The target is a histidine kinase, and the sequence used here may cover just one domain of it. The binding site is formed mostly by helices, together with neighbouring strand and loop residues, and the binder is a nanobody (VHH) of 126 residues.

Target sequence: MQPLIDALIFIVDDDASVREALAWLLRSRRLASEHFASADAFTARLEESTAFLNQPRCLLLDVRMPGTSGLALFERLADAGQLGEMPVIFLTGHADVPTAVEAVKRGAFDFCEKPFSDNALVDRIEQALQLSQTAIDVRRERQRIQQRLAELTEREREVLRRVVRGLPNKLIADELSISVRTVEVHRARVFDKMEVKSAVELANLLRGAES

Starting nanobody: QVQLQESGGGLVQAGGSLRLSCAASGRTDSIVFEGWYRQAPGKEREFVATITPIGIKFYADSVKGRFTISRDNAKNTVYLQMNSLKPEDTAVYYCAAPSVGSRSYNVEDVDGLSYWGQGTQVTVSS

Co-folded model of the target and the binder:
């Protein structure tokens, strides 16, 4: 079980009574939330600040709204690649269930038909937040690896590329026109800066970061 | 890192049944959905069926009513029960899943899938 510290729930629904009910539910479960009456207000909020980028988060989204519909907003988020770190749960009326099912096929996390069970909705939210946290962790690990790579000198990068190919030090020295002793020094610095202890460990680290 | 391994393929006569299995290992907590895809000779890979972690199931129109996808969470295994098989079901069947950081979680978008098994052959004789 993973704690969901500093989670943030965005709610976009044009119905004030729905937003108020959700605000009370989430507050009673100690889940922070921000509420928006329209898709445009929510979009402005995302552009206003990036302070939430490392918070596990999800979006509760009404299917039908005046102006920009929930489905239209969802499609923009999907096209922008934002569904991994901010999974979307649709809140739907009975007539819109087929639309919501199609949205799940296209990448929405889930939907809940109104009126919904408080416990069922919170359970879905917590599952969505766990997925968000995992996606954020993957991105942060990839960023950390890139930062370590940026600290390597050009010579160290040349040695790194050959180490991950599996070349022994003598062949690396031949390819780079340097001594085997110099390869050993650079190899040790690469392992130290990349925080690995072996060529296998280095190769595995870099393979994980390429995705 | 997720690894997927298919089993259960084989030769069967039209009208028969097969059950495919896809065992997942590694960081299985990072799987957004799992599914079955197939590639017939000379054709592109196509969607067959998927199941999300919360149990929502999708099927291609060509297999609805004949194929059933299911999951055994204790074994980290997804199954495809294939009934009423037809010669046009002949293909290599792959288990596949996107990575958590994928740009697309559309189950029909084959290009969004990062993890693939090696495939298992299903041959349906007339």
């Amino acid at each position: 079980m993973q704690p969901l510290i500093d989670a943030l729930i965005f709610i976009v629904d044009d119905d004030a009574s729905v937003r108020e009910a959700l605000a009370w539910l989430l507050r009673s479960r100690r889940l922070a939330s921000e509420h928006f009456a329209s898709a445009d207000a929510f979009t402005a909020r995302l552009e206003e600040s990036t302070a939430f980028l490392n918070q596990p988060r999800c979006l509760l989204l009404d299917v039908r709204m005046p102006g920009t519909s929930g489905l239209a907003l969802f499609e923009r988020l999907a096209d922008a690649g934002q569904l991994g770190e901010m999974p979307v749960i649709f809140l739907t009326g009975h007539a819109d269930v087929p639309t919501a099912v199609e949205a799940v096929k296209r990448g929405a996390f889930d939907f809940c038909e109104k009126p919904f069970s408080d416990n069922a909705l919170v359970d879905r939210i917590e599952q969505a937040l766990q997925l968000s946290q995992t996606a954020i962790d993957v991105r942060r690990e990839r960023q950390r690896i890139q930062q370590r790579l940026a600290e390597l000198t050009e010579r160290e990068r040349e040695v790194l590329r050959r180490v991950v190919r599996g070349l022994p030090n003598k062949l690396i020295a031949d390819e780079l026109s340097i001594s085997v002793r110099t390869v050993e020094v650079h190899r040790a610095r690469v392992f130290d800066k990349m925080e690995v202890k072996s060529a296998v460990e280095l190769a595995n680290l870099l393979r994980g970061a390429e995705s | 890192q997720v690894q997927l391994q298919e089993s259960g393929g084989g030769l069967v006569q039209a009208g028969g049944s097969l059950r495919l299995s896809c065992a997942a290992s590694g960081r299985t907590d990072s799987i957004v959905f799992e599914g079955w895809y197939r590639q017939a000779p000379g054709k592109e890979r196509e969607f067959v069926a998927t199941i999300t972690p919360i149990g929502i199931k999708f099927y291609a129109d060509s297999v609805k009513g004949r194929f059933t996808i299911s999951r055994d969470n204790a074994k980290n295994t997804v199954y495809l029960q294939m009934n009423s098989l037809k010669p046009e079901d002949t293909a290599v069947y792959y288990c596949a899943a996107p990575s958590v950081g994928s740009r697309s979680y559309n189950v029909e978008d084959v290009d969004g899938l990062s993890y693939w098994g090696q495939g298992t052959q299903v041959t349906v004789s007339s």

Every structure and every effect on binding below is a computed estimate, presumably reasonable but never measured. Numbering runs sequentially along each chain and follows no antibody scheme. Target residues are always called such, and all others belong to the nanobody, whose binding loops are CDR1, CDR2 and CDR3. Each step is made from, and compared with, the best design so far, called the baseline.

Step 1. In CDR3, Arg103 hydrogen-bonds to the backbone of target Asp79, and Tyr105 rests against target Leu83 and Gly84. Does the variant with Arg103 to Thr and Tyr105 to Asn lose affinity for the target?

Prediction: Yes, much affinity is lost. The variant cannot be placed reliably on the target, so its contacts are unknown. Two short polar side chains probably cannot supply the reach of arginine and the broad face of tyrosine, though the blame cannot be divided between them. The starting design remains the baseline.

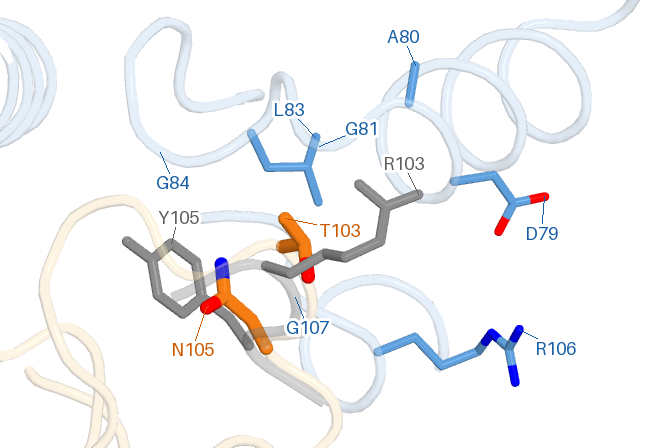
Arg103 to Thr and Tyr105 to Asn near target Asp79, Leu83 and Gly84, with old side chains gray, new ones orange and target residues blue. The close-ups each come from a single predicted structure, whose polar contacts are dashed; only those that persist from model to model count as bonds in the text.

Step 2. Arg103 reaches the backbone of target Asp79, while Glu108, also in CDR3, lies against target Lys105 and forms a salt bridge with it. Do Arg103 to Leu and Glu108 to Gly leave the target bound more firmly than the baseline does?

Prediction: No, far less firmly. No trustworthy bound arrangement emerges. Leucine's side chain cannot donate a hydrogen bond, and glycine has no charge to pair with lysine, so either loss could contribute. Neither replacement is kept.

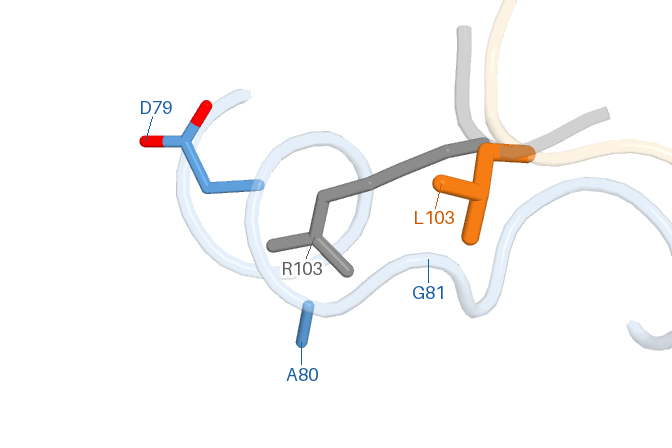
Arg103 to Leu beside target Asp79, Ala80 and Gly81.

Step 3. Ile54 in CDR2 sits against target Phe109 and Asp110. Up, down or flat: where does binding go after Ile54 to Val?

Prediction: Up. Valine meets the same target residues, so the contacts do not explain the gain. It keeps the branched, nonpolar shape with one carbon fewer, which may fit this spot more comfortably. Val54 enters the baseline.

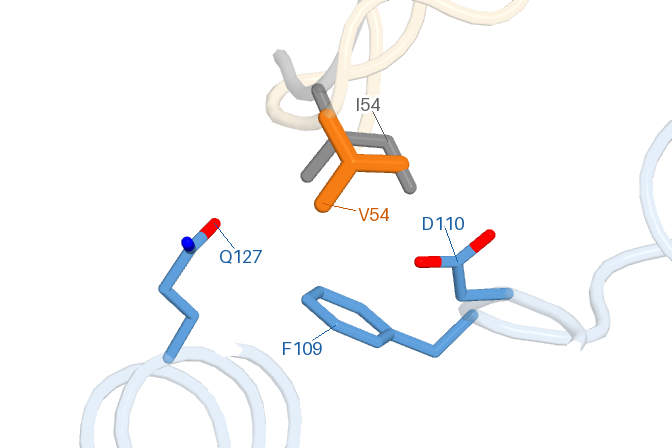
Ile54 to Val with target Phe109, Asp110 and Gln127.

Step 4. Ser30 in CDR1 only grazes target Thr134, on a helix. If Ser30 to Asn were made, would binding to the target suffer?

Prediction: No, it would hold about steady. Asn30 lies against target Thr134 and hydrogen-bonds to it, and Val100 picks up a contact with target Leu131. A new hydrogen bond need not bring a net gain, since both partners give up bonds to water to form it, and that may be the case here. The baseline keeps Ser30.

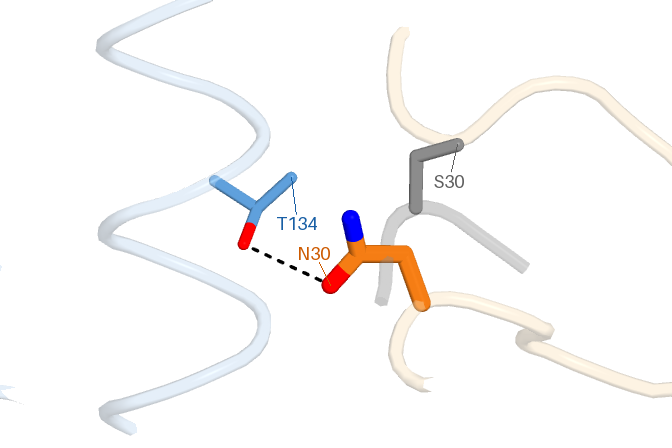
Ser30 to Asn next to target Thr134.

Step 5. Tyr105 covers target Leu83 and Gly84, both in a loop. Does the variant with Tyr105 to Asn alone lose affinity?

Prediction: Yes, affinity is lost. Asn105 contacts target Gly107 in place of that pair. Glycine leaves the backbone exposed for a flat ring to lie on, and leucine offers nonpolar surface beside it, so a small amide is probably a poor match. Tyr105 stays.

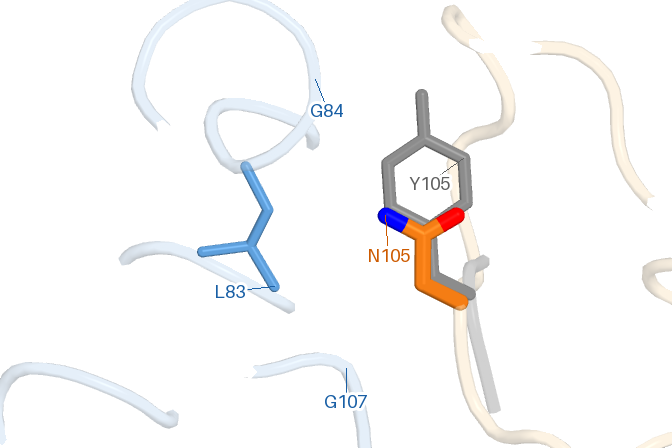
Tyr105 to Asn among target Leu83, Gly84 and Gly107.

Step 6. Ser30 still makes only glancing contact with target Thr134. Does Ser30 to Ile leave the target held more firmly than the baseline does?

Prediction: Yes, more firmly. Ile30 itself just brushes target Thr134 and Val138, but Val100 now settles against target Val138 too. Since polar asparagine brings no predicted gain here, the benefit may come from extending the nonpolar surface that faces this helix. Ile30 joins Val54 in the baseline.

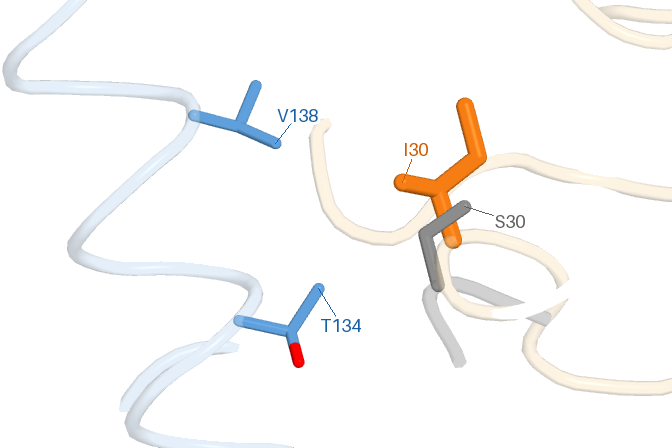
Ser30 to Ile with target Thr134 and Val138.

Step 7. Tyr105 lies on target Leu83 and Gly84, and its neighbour Asn106 leans on target Arg106. Is binding up, down or flat after Tyr105 to Asn together with Asn106 to Asp?

Prediction: Down, by a long way. Asn105 merely skims target Leu83, Lys105, Arg106 and Gly107. Asp106 stays against target Arg106 but forms no salt bridge, despite the opposite charges. The drop is larger than in step 5, which hints that aspartate adds a cost, although the baselines differ and Asp106 is not tested alone. Both replacements are set aside.

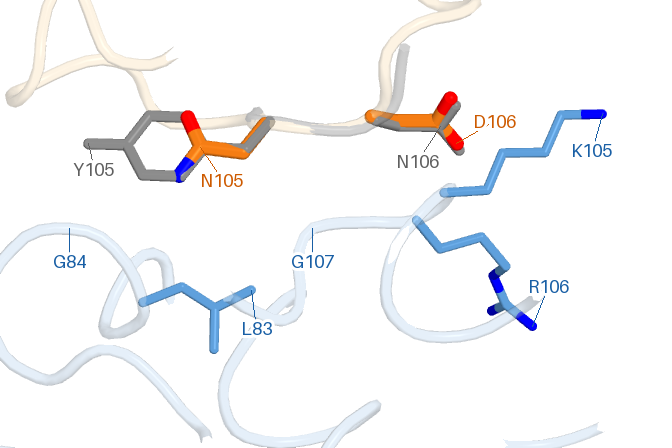
Tyr105 to Asn and Asn106 to Asp with target Leu83, Gly84, Lys105, Arg106 and Gly107.

Step 8. The baseline's Tyr105 still rests on target Leu83 and Gly84. If Tyr105 to Asp were made, would binding suffer?

Prediction: Yes, it would suffer badly. The modelled complex is too uncertain to read contacts from. Aspartate, like asparagine, gives up the ring, and it also brings a charge that is costly to pull out of water onto a nonpolar patch. That may be why it fares worse than asparagine. The baseline is unchanged.

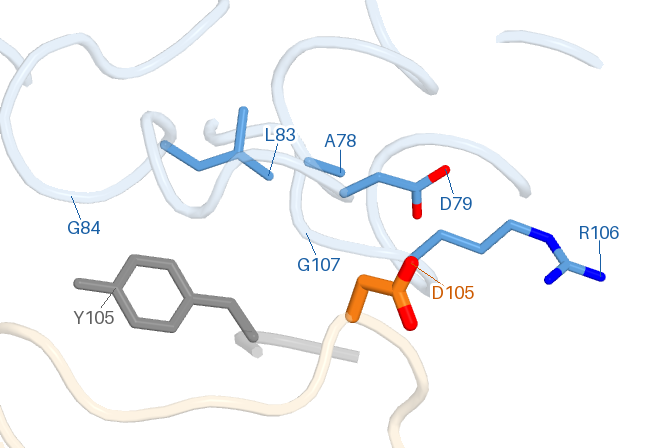
Tyr105 to Asp, overlaid on the baseline's pose, near target Leu83, Gly84, Arg106 and Gly107.

Step 9. Phe58 in CDR2 presses on target Val101, Val104 and Lys105 along one helix, and Glu108 pairs with the same lysine. Does the variant with Phe58 to Ile and Glu108 to Trp lose affinity?

Prediction: Yes, a great deal of it. The variant has no dependable placement on the target. It trades a flat ring for a smaller branched group and an acid for a bulky neutral ring. Either could disturb the fit around target Lys105, and neither is carried forward.

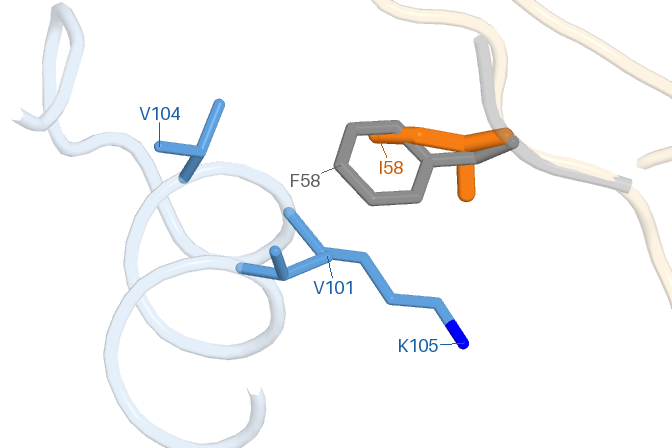
Phe58 to Ile, overlaid on the baseline's pose, with target Val101, Val104 and Lys105.

Step 10. Phe58 spans target Val101, Val104 and Lys105, and Arg103 bonds to the backbone of target Asp79. Would Phe58 to Met and Arg103 to Met leave the target bound more firmly?

Prediction: No, much less firmly. Again the bound position is unclear. Methionine is nonpolar, but its flexible chain probably imitates neither a rigid ring nor a hydrogen-bond donor well. The two effects cannot be separated, and the baseline stands.

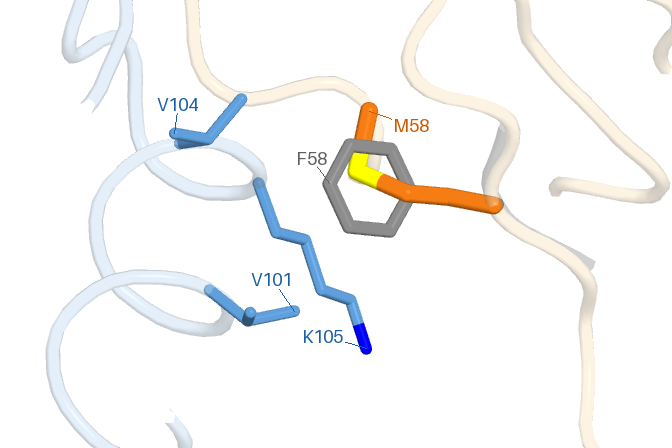
Phe58 to Met facing target Val101, Val104 and Lys105.

Step 11. Phe58 to Tyr adds just a hydroxyl to the ring that meets target Val101, Val104 and Lys105. Does binding go up, go down or stay flat?

Prediction: Down, sharply. Tyr58 keeps contact with target Lys105 but loses both valines. The likely reason is that the hydroxyl finds too little room or no polar partner, and the ring shifts off the nonpolar patch. Being aromatic is apparently not enough here, and Phe58 stays.

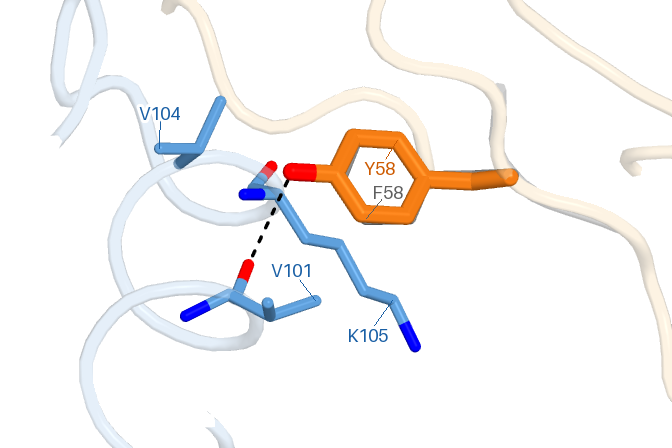
Phe58 to Tyr beside target Val101, Val104 and Lys105.

Step 12. Gly101 and Ser102 in CDR3 make no consistent contact with the target. If Gly101 to Gln and Ser102 to Gly were made, would binding suffer?

Prediction: No, it would actually improve. Gln101 hydrogen-bonds to target Glu85 and to the backbone of target Ala135, and it lies against target Val138. Gly102 has no lasting contact, while Tyr105 extends onto target Gly107. Glutamine seems long enough to bridge a target loop and helix, and glycine may help CDR3 bend to suit, but this step alone cannot apportion the credit. Both enter the baseline.

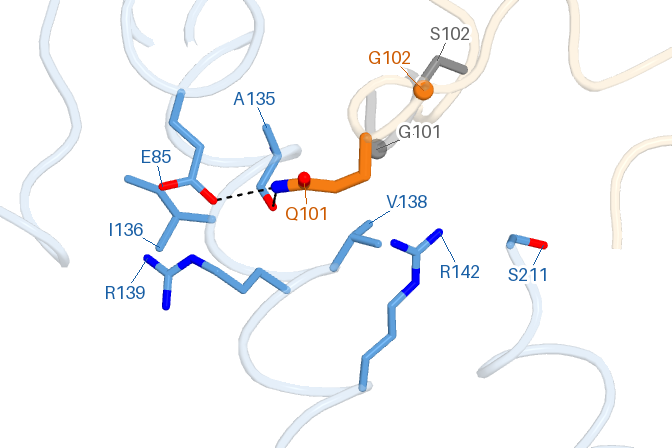
Gly101 to Gln and Ser102 to Gly near target Glu85, Ala135, Val138 and Arg142.

Step 13. Gln101 now links target Glu85, Ala135 and Val138. Does the Gln101 to Gly variant, which keeps Gly102, lose affinity?

Prediction: Yes, affinity is lost. Gly101 has only a faint contact with target Arg142, and Tyr105 slips off target Gly107. This isolates position 101 and suggests that the glutamine side chain itself contributes, though adjacent glycines may also make the loop too floppy. Gln101 is retained.

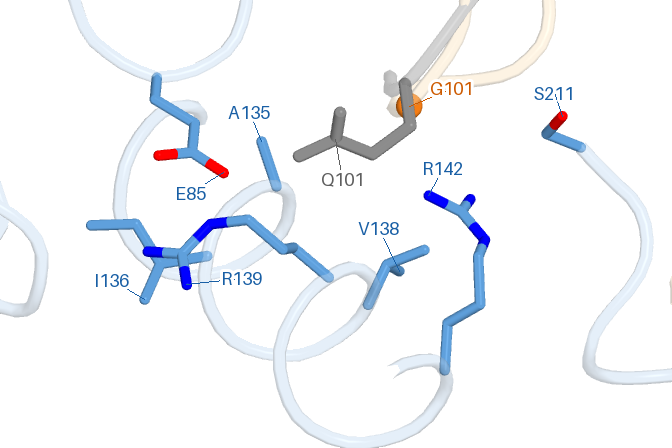
Gln101 to Gly near target Glu85, Ala135, Val138 and Arg142.

Step 14. Phe33 in CDR1 has no stable contact with the target, and Tyr105 covers target Leu83, Gly84 and Gly107. Do Phe33 to His and Tyr105 to Phe leave the target bound more firmly than the baseline does?

Prediction: Yes, more firmly. Phe105 covers the same patch, so the hydroxyl appears dispensable, and His33 likewise has no regular target partner. Elsewhere, Ile30 closes onto target Val138 and Gln101 onto target Ala135. A less polar ring at 105 may suit the patch, or histidine may adjust the loops indirectly. Neither is tested alone, and both join the baseline.

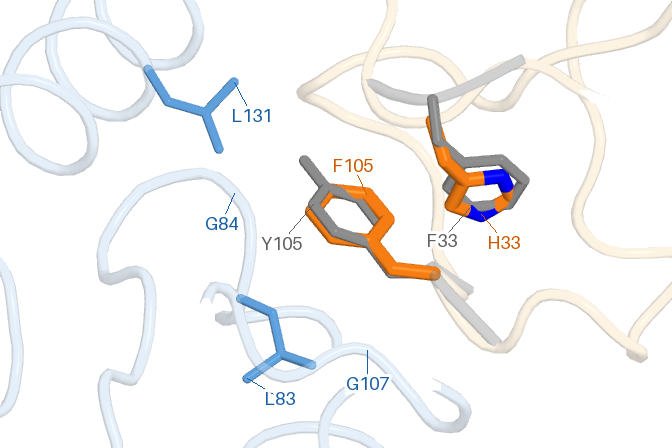
Tyr105 to Phe and Phe33 to His with target Leu83, Gly84, Gly107 and Leu131.

Step 15. Val100 in CDR3 nestles among target Leu131, Thr134, Ala135 and Val138, while Arg103 by now only brushes target Ala78 and Gly81. Up, down or flat: what happens to binding after Val100 to Leu and Arg103 to Met?

Prediction: Down. Leu100 loses target Val138 but keeps the rest, and Met103 rests on target Ala80 and Gly81. Ile30 also leaves target Val138. Gln101 gains contact with target Arg139 but gives up its hydrogen bond to target Glu85 and its close fit against target Ala135. The longer leucine may displace its neighbours along the helix, though methionine could share the blame. Neither is kept.

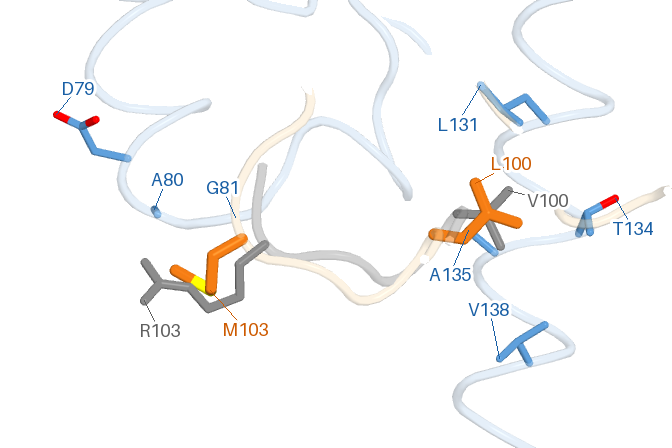
Val100 to Leu and Arg103 to Met with target Ala80, Gly81, Leu131, Thr134, Ala135 and Val138.

Step 16. Val100 sits on the helix face formed by target Leu131, Thr134, Ala135 and Val138. If Val100 to Thr were made, would binding suffer?

Prediction: Yes, it would suffer. Thr100 retains only target Ala135. Ile30 moves from target Val138 to target Thr134, Val32 meets target Leu131, and Val54 loses a contact with target Arg124. Gln101 touches target Arg139 and no longer bonds to target Glu85. Threonine has nearly the shape of valine, with a hydroxyl for one methyl, so polarity on this largely nonpolar face is the probable cause. Val100 stays.

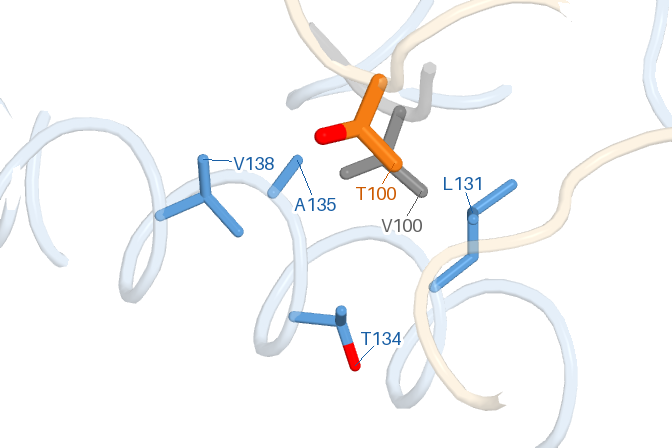
Val100 to Thr against target Leu131, Thr134, Ala135 and Val138.

The best design overall is the one from step 14, which carries Ser30 to Ile, Phe33 to His, Ile54 to Val, Gly101 to Gln, Ser102 to Gly and Tyr105 to Phe. It is predicted to bind far better than the start, and its interface is modelled with confidence.

Final nanobody: QVQLQESGGGLVQAGGSLRLSCAASGRTDIIVHEGWYRQAPGKEREFVATITPVGIKFYADSVKGRFTISRDNAKNTVYLQMNSLKPEDTAVYYCAAPSVQGRSFNVEDVDGLSYWGQGTQVTVSS

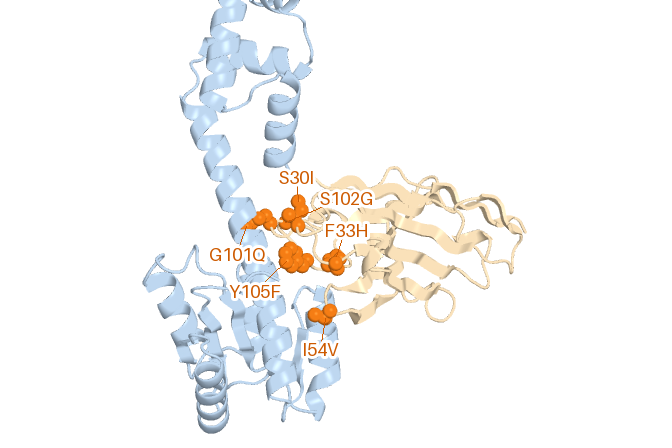
The whole final complex, with the target pale blue, the nanobody pale orange and the side chains that differ from the start as orange spheres.

Against this target, the predictions favor closely fitted nonpolar side chains on several patches. Phe58, supported by Ile56, covers the helix around target Val104. Val100 and Ile30 meet the helix face running from target Leu131 to target Val138. An aromatic ring at nanobody position 105 lies over target Leu83, Gly84 and Gly107, and valine is preferred to isoleucine at position 54, beside target Phe109.

The favored designs also hold a few well-placed polar contacts. Gln101 bridges target Glu85 and the backbone of target Ala135. Target Lys105 is held by a salt bridge from Glu108 and a backbone hydrogen bond from Val107, and Asn106 lies against target Arg106. Keeping Arg103, Asn106 and Glu108 is prudent, although each is replaced only alongside another residue.

The predictions argue against a hydroxyl at nanobody position 58 or 100, a small polar or acidic side chain at 105, glycine at 101 and, less certainly, extra bulk at 100. At position 30, they favor added nonpolar surface over an added hydrogen bond.